# Shaping a nanobody against a Kp4 domain protein

The surface covered by this nanobody lay mainly on the strands of a killer toxin Kp4 domain-containing protein from Leotiomycetes. It combined nonpolar and aromatic side chains with several acidic ones, and included a small helical patch. All structures and binding changes described here were predicted by computation, not observed in experiments.

Target sequence: MQFPLFAAAVAIFATGAVARNCKEDIYYCGYNLLSVGNYANQIQDAMAAVGRGGQDSSDVVFLCLGGSNGDIKFDEQCSGDCVDAGTDKSDHC

Starting nanobody: QVQLVESGGGLVQAGGSLRLSCAASESISSFVTMGWFRQAPGPEREFVATIIWASGLTYYRNSVKGRFTISRDNAKNTVYLQMNNMKPEDTAVYYCAAAKNSYSTLPRKYDYWGQGTQVTVSS

The two are predicted to dock like this:
């Protein structure tokens, strides 16, 4: 019986550390925004604003507009992989 | 060949207002995105405001939000930038730009550019 090990898996999902606003003027791959914070709904809205509702957003570049909610804008659909440029650097196609 | 012509630039006191105009040689509804960019002393042209034609949505860089408004007049084939409560850091050459097939704020994604109009904000 490994009940204590399942409690450790809950600690891995410590949600407070991942719920952040994007950094103003930084471009993000869609998959990176999901690791930054609670962006799933904002991503859906940004995709819908350009007629791409329901489409895969992982390799889409979004601009962080900033503000109190860390607002984002659809910027570009990559033709290939969206490249993670690292912490505090803009991602790109 | 599409032509974009900016006007309305000049000298303004801090706290003042200017309205820029961008007249297009063809219907502005033929573009996916139109926008205003600016270049101050420094390396790059920066996004100021854009409008996505299909949705009518507007986007602003955070430093101008609440002070600047992008708008359009289809009958005149003209896009405007109303600039209120202007600050010395708004001093730049302002460019109108249009993209036929892009929603981006990156300058390299814009197909047509105006000549630029100087805006200078004195303290």
């Amino acid at each position: 019986m490994q009940f204590p090990l399942f409690a450790a898996a809950v600690a891995i999902f410590a949600t407070g550390a991942v719920a952040r606003n994007c950094k103003e003027d930084i471009y993000y791959c869609g998959y990176n925004l999901l690791s930054v914070g609670n962006y799933a709904n904002q991503i859906q809205d940004a995709m819908a604003a350009v007629g791409r509702g329901g489409q895969d957003s992982s390799d889409v570049v979004f601009l962080c507009l900033g503000g109190s909610n860390g607002d984002i804008k659809f910027d570009e659909q990559c033709s290939g992989d969206c490249v993670d440029a690292g912490t505090d650097k803009s991602d790109h196609c | 060949q599409v032509q974009l012509v900016e006007s309305g630039g000049g000298l303004v006191q801090a706290g003042g207002s200017l309205r820029l105009s961008c007249a297009a040689s063809e219907s502005i509804s033929s573009f996916v995105t139109m926008g205003w960019f600016r270049q101050a002393p420094g390396p790059e042209r920066e996004f100021v405001a854009t409008i996505i034609w299909a949705s009518g949505l507007t986007y602003y860089r955070n430093s101008v939000k609440g002070r600047f408004t992008i708008s359009r007049d289809n009958a005149k084939n003209t896009v405007y930038l109303q600039m209120n409560n202007m600050k010395p850091e708004d001093t730049a050459v302002y460019y109108c730009a249009a993209a036929k097939n892009s929603y981006s704020t990156l300058p390299r994604k814009y197909d047509y550019w105006g000549q630029g109009t100087q805006v200078t904000v004195s303290s």

Residues are numbered sequentially along each chain, not by an antibody scheme. The nanobody's CDR2 reached target Ala49 and Lys73, its CDR3 lay along target residues 73 to 76, and its framework met target Glu24, Asp25 and Asp71. Every swap was made in the nanobody, and each round was compared with the reference, the best design up to that point.

## Round 1: L57I

Leu57, in CDR2, rested against Ala49 of the target helix. With isoleucine there, the nanobody was predicted to bind more tightly, and this became the reference. Ile57 touched the same alanine, so its differently branched shape may simply have fitted better.

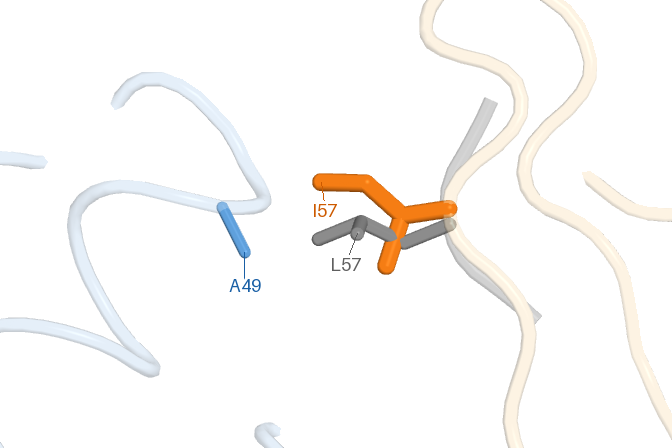
L57I beside target Ala49, with the old side chain in gray, the new one in orange and target residues in blue. Only one of the repeated predictions is pictured each time, with dashes for its possible hydrogen bonds; a bond that most other predictions lack is treated as absent in the text.

## Round 2: I52N, Y59E, S104R, K109S

In CDR2, Ile52 grazed target Ala49 and Val50, and Tyr59 lay against target Leu65 and Lys73. In CDR3, Ser104 hydrogen-bonded to target Asp75, and Lys109 formed a salt bridge with target Glu76. Together the swaps were predicted to be very harmful. No reliable binding arrangement emerged, and no single swap could be blamed.

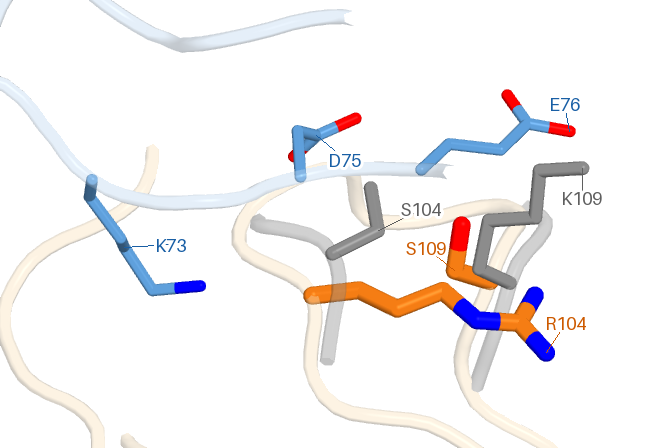
S104R and K109S, overlaid on the reference pose near target Lys73, Asp75 and Glu76.

## Round 3: L106K

Leu106, in CDR3, leaned on target Tyr27. The lysine variant was predicted to bind more weakly, although it kept that contact and added salt bridges to target Asp75 and Glu76. Exposed ion pairs may have repaid too little of the cost of taking charges out of water.

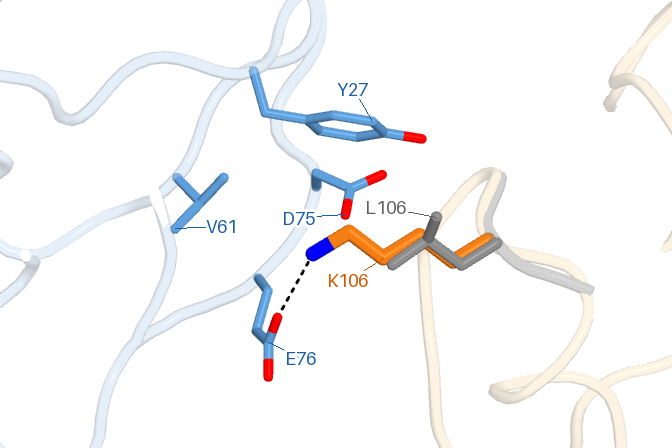
L106K with target Tyr27, Val61, Asp75 and Glu76.

## Round 4: T105W

Thr105, in CDR3, sat against target Leu63 and Lys73, hydrogen-bonded to target Tyr27 and made a backbone hydrogen bond with target Asp75. Tryptophan was predicted to weaken binding greatly. The complex could not be modelled with confidence, plausibly because the large ring system had no room among these neighbours.

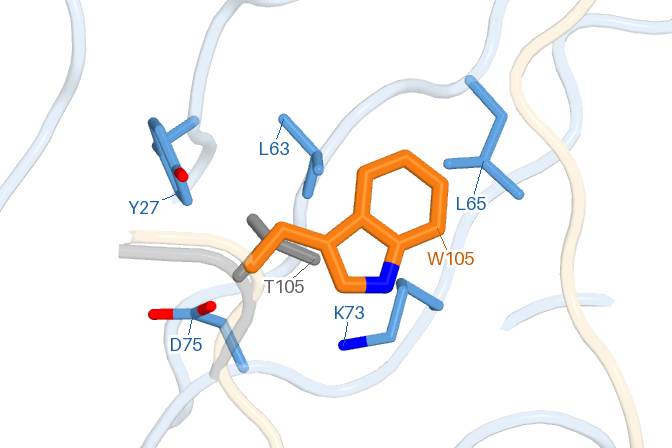
T105W among target Tyr27, Leu63, Leu65, Lys73 and Asp75.

## Round 5: Y59F

Tyr59 contacted target Leu65 and Lys73. Removing its hydroxyl was predicted to be harmless but no help, so the reference stood. Phe59 stayed against Lys73, though not Leu65, suggesting that the hydroxyl contributed little.

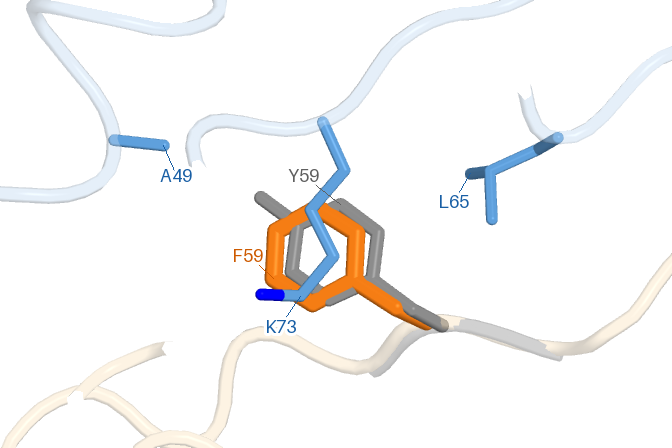
Y59F near target Ala49, Leu65 and Lys73.

## Round 6: S104H

The small side chain of Ser104 allowed a hydrogen bond to target Asp75. With histidine, the nanobody was predicted to bind far more weakly. Its placement became uncertain, perhaps because a ring could not occupy serine's position.

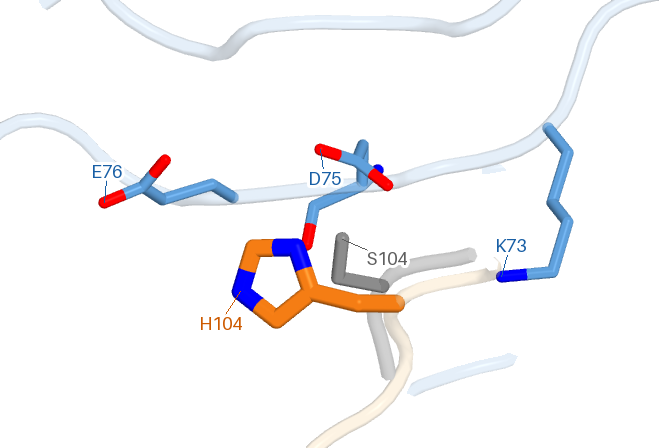
S104H beside target Lys73, Asp75 and Glu76.

## Round 7: S104T

Ser104, the hydrogen-bond partner of target Asp75, next became threonine, which is just one methyl group larger. This too was predicted to be very harmful. The hydrogen bond survived, so the contacts did not explain the loss. The branched side chain may have crowded the site or strained the loop.

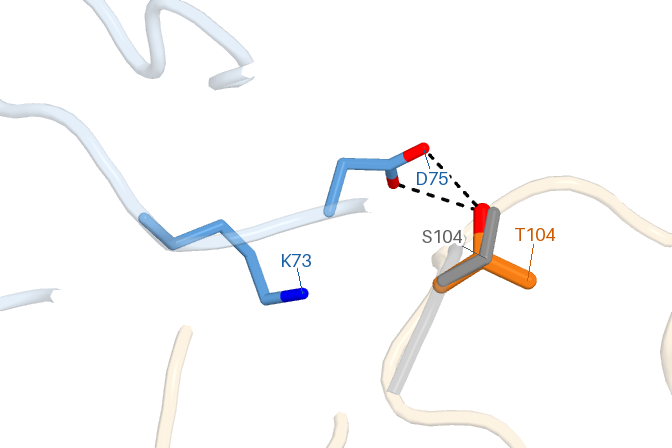
S104T with target Lys73 and Asp75.

## Round 8: T105V

Thr105 touched target Leu63 and Lys73 and had hydrogen bonds with Tyr27 and Asp75. Valine, similar in shape but nonpolar, was predicted to be helpful and was carried forward.

Val105 kept the Leu63 and Lys73 contacts but neither hydrogen bond. Elsewhere in the nanobody, Ile52 settled against target Ala49, Ser55 hydrogen-bonded to that alanine's backbone, and Lys109 lost its bridge to target Glu76. A compact nonpolar group probably suited the leucine and the hydrocarbon stem of the lysine.

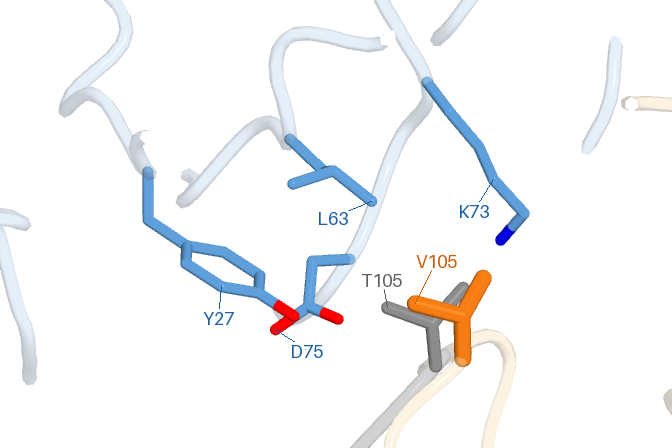
T105V among target Tyr27, Leu63, Lys73 and Asp75.

## Round 9: L106K

Leu106 still lay against target Tyr27 in the new reference. Lysine was again predicted to weaken binding. It retained Tyr27 and paired with target Asp75, but the nanobody's Ile52 lost its hold on target Ala49, as did Tyr59 on target Leu65. The salt bridge may not have offset this looser CDR2 fit.

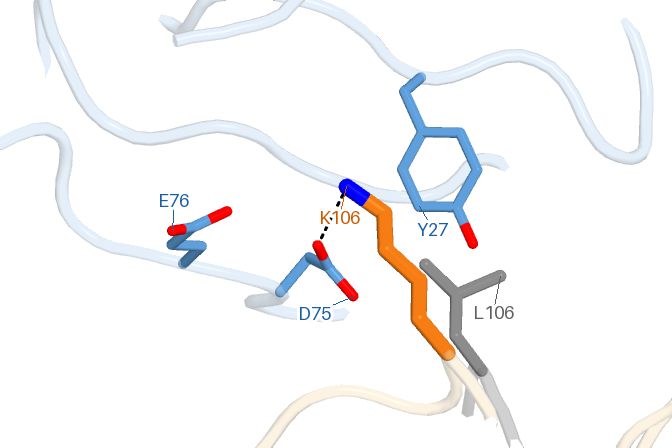
L106K near target Tyr27, Asp75 and Glu76.

## Round 10: I52D

Ile52 now made nonpolar contact with target Ala49. The aspartate variant was predicted to bind more weakly. Asp52 only brushed target Val50 and Lys73, and the nanobody's Ser55 lost its hydrogen bond to the Ala49 backbone. On its own, a carboxylate seemed a poor substitute beside this nonpolar patch.

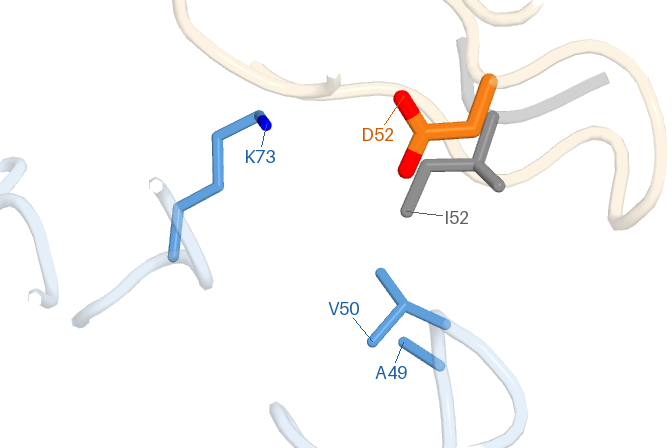
I52D with target Ala49, Val50 and Lys73.

## Round 11: I52D, W53I, L106K, Y110F

Ile52 contacted target Ala49 and Leu106 contacted target Tyr27, while Trp53 in CDR2 and Tyr110 in CDR3 had no lasting target contact. The combination was predicted to bind more tightly, and all four swaps entered the reference.

Lys106 lay against Tyr27 and paired with target Asp75, and Lys109 regained its bridge to target Glu76. Asp52 skimmed the target helix, Ser55 lost its hydrogen bond, and Ile53 and Phe110 made no steady contact. Since I52D and L106K had each been predicted to be harmful alone, the gain apparently depended on context. Altered loop shapes were a possible cause, but no single swap could be credited.

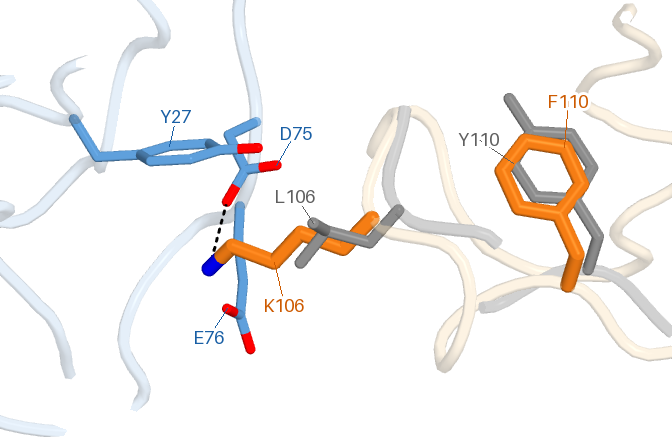
L106K and Y110F, shown with target Tyr27, Asp75 and Glu76.

## Round 12: T50I, S55E, Y103R, V105P

In CDR2, Thr50 and Ser55 lightly touched target Lys73 and Ala49, respectively. In CDR3, Val105 rested on target Lys73, and Tyr103 lay against target Val50 and Phe74 with a backbone hydrogen bond to Lys73. The variant was predicted to bind much more weakly. It had no dependable pose; proline might have distorted CDR3, but its effect was not isolated.

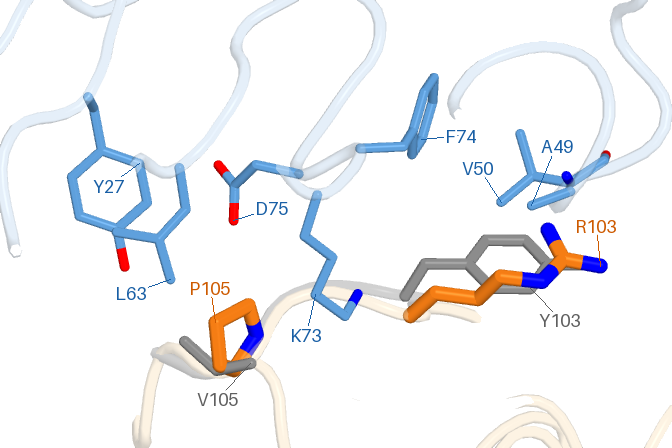
Y103R and V105P, overlaid on the reference pose near target Tyr27, Val50, Leu63, Lys73, Phe74 and Asp75.

## Round 13: S104Y

Ser104 had kept its hydrogen bond to target Asp75. Tyrosine was predicted to be very harmful. No convincing complex was found, which, as with histidine and threonine, suggested little tolerance for anything larger than serine.

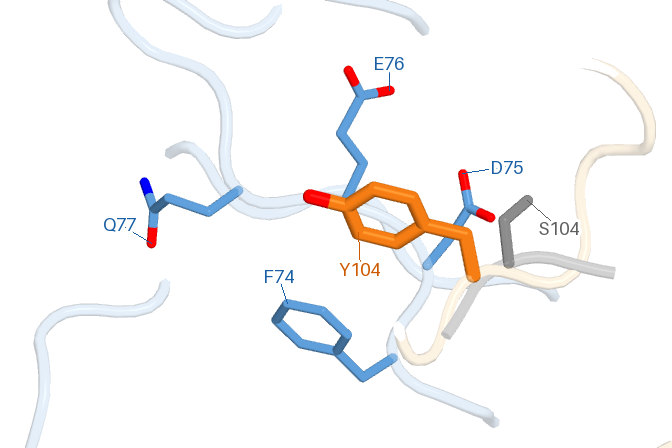
S104Y beside target Phe74, Asp75, Glu76 and Gln77.

## Round 14: S55T

Ser55 made only glancing contact with target Ala49. Threonine was predicted to leave binding about the same and was not kept. Its contact was equally light, so this peripheral position probably had room for a methyl group.

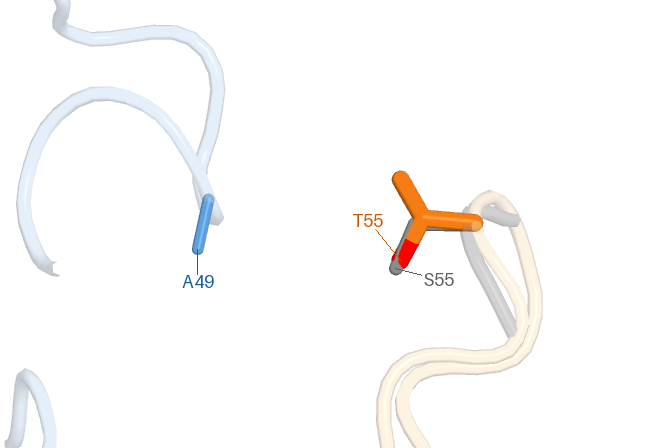
S55T next to target Ala49.

## Round 15: T50K, Y59E, Y103D, S104T

Thr50 grazed target Lys73, Tyr59 met Leu65 and Lys73, Tyr103 met Val50, Lys73 and Phe74, and Ser104 bonded to Asp75. With all four replaced, far weaker binding was predicted. The pose was unresolved. S104T had been very harmful alone in an earlier prediction, and trading two aromatic rings for acids may have added to the loss.

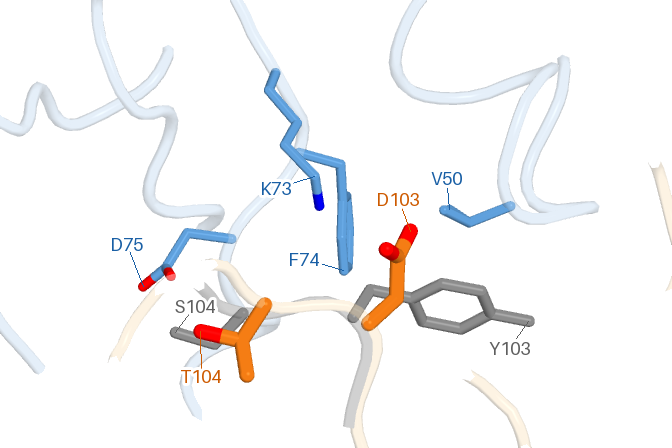
Y103D and S104T, overlaid on the reference pose with target Val50, Lys73, Phe74 and Asp75.

## Round 16: S55T, S104D, K106R, K109E

Ser55 brushed target Ala49, Ser104 bonded to Asp75, Lys106 engaged Tyr27 and Asp75, and Lys109 paired with Glu76. These swaps were jointly predicted to be very harmful. The nanobody could not be placed reliably. Two new acids facing the target's Asp75 and Glu76 would plausibly be repelled, though neither was tested alone.

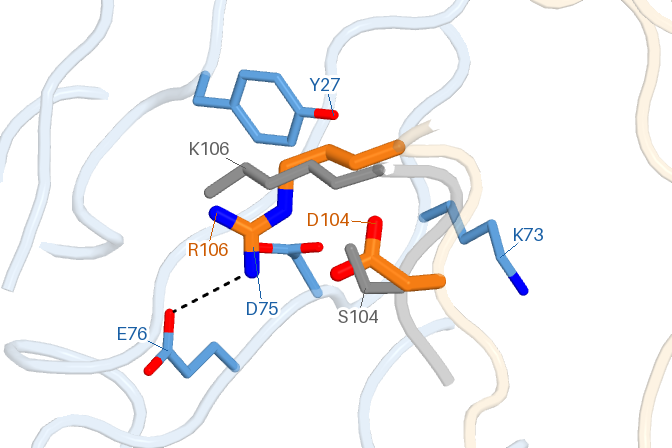
K106R and S104D near target Tyr27, Lys73, Asp75 and Glu76.

## Round 17: Y103R

Tyr103 lay against target Val50 and Phe74, its backbone bonded to target Lys73. With arginine, the nanobody was predicted to bind more weakly. Those contacts persisted, and the nanobody's Lys106 gained a bridge to target Glu76. A flexible, charged chain probably matched the nonpolar pair less well than a ring did.

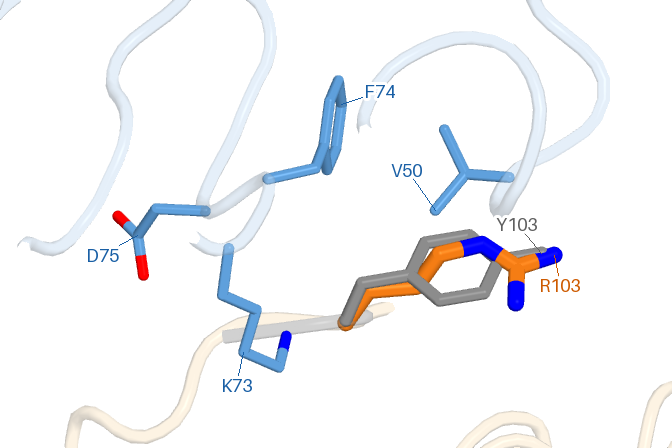
Y103R among target Val50, Lys73, Phe74 and Asp75.

## Round 18: Y59F

Tyr59 still touched target Leu65 and Lys73. Phenylalanine was once more predicted to be harmless, with no gain, and tyrosine stayed. Phe59 kept both contacts, again suggesting that the hydroxyl was dispensable.

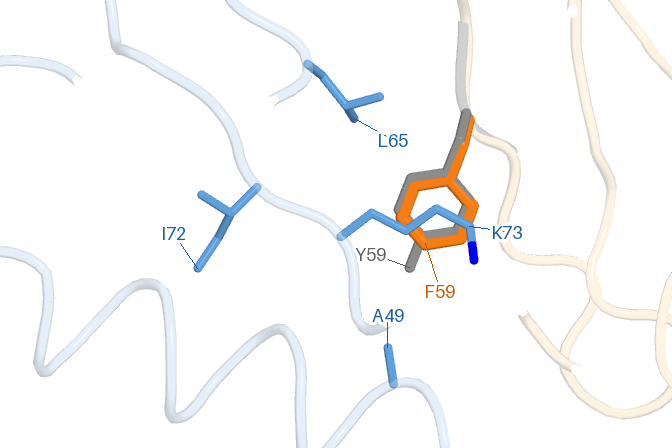
Y59F with target Ala49, Leu65, Ile72 and Lys73.

## The final design

The best design was the reference from round 11, carrying I52D, W53I, L57I, T105V, L106K and Y110F. It was predicted to bind far more tightly than the starting nanobody, with a confidently modelled interface.

Final nanobody: QVQLVESGGGLVQAGGSLRLSCAASESISSFVTMGWFRQAPGPEREFVATIDIASGITYYRNSVKGRFTISRDNAKNTVYLQMNNMKPEDTAVYYCAAAKNSYSVKPRKFDYWGQGTQVTVSS

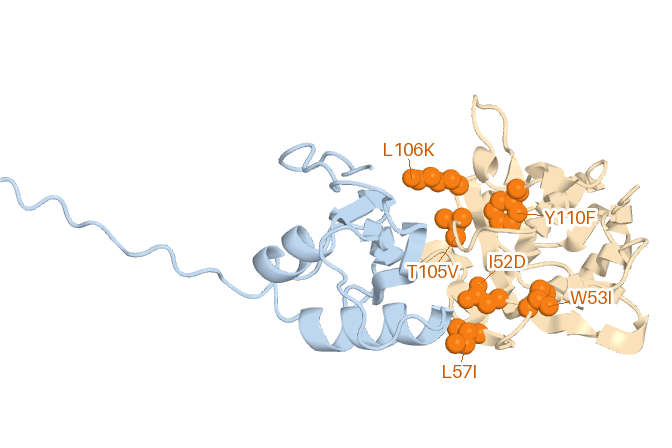
The final complex, with the target in pale blue, the nanobody in pale orange and side chains that differ from the start as orange spheres.

## What this target wants from a binder

The predictions favored a closely fitted CDR3: an aromatic ring at 103 against target Val50 and Phe74, serine at 104 bonded to target Asp75, and compact, nonpolar valine at 105 against target Lys73. In CDR2 they favored isoleucine at 57 beside target Ala49, and accepted tyrosine or phenylalanine at 59 against target Leu65 and Lys73.

Lysines at 106 and 109 complemented target Asp75 and Glu76, but Lys106, like Asp52, was favored only within the four-swap combination. In the framework, Phe47 met target Leu65, Arg61 paired with target Asp25, Asn62 bonded to target Glu24 and Gly67, and Lys65 paired with target Asp71. These four were never varied, so their preferences remained untested.

The predictions argued against enlarging Ser104, placing a bulky ring at 105 or exchanging Tyr103 for arginine and, less directly, against acids facing target Asp75 and Glu76. An extra salt bridge was not enough by itself to improve predicted binding.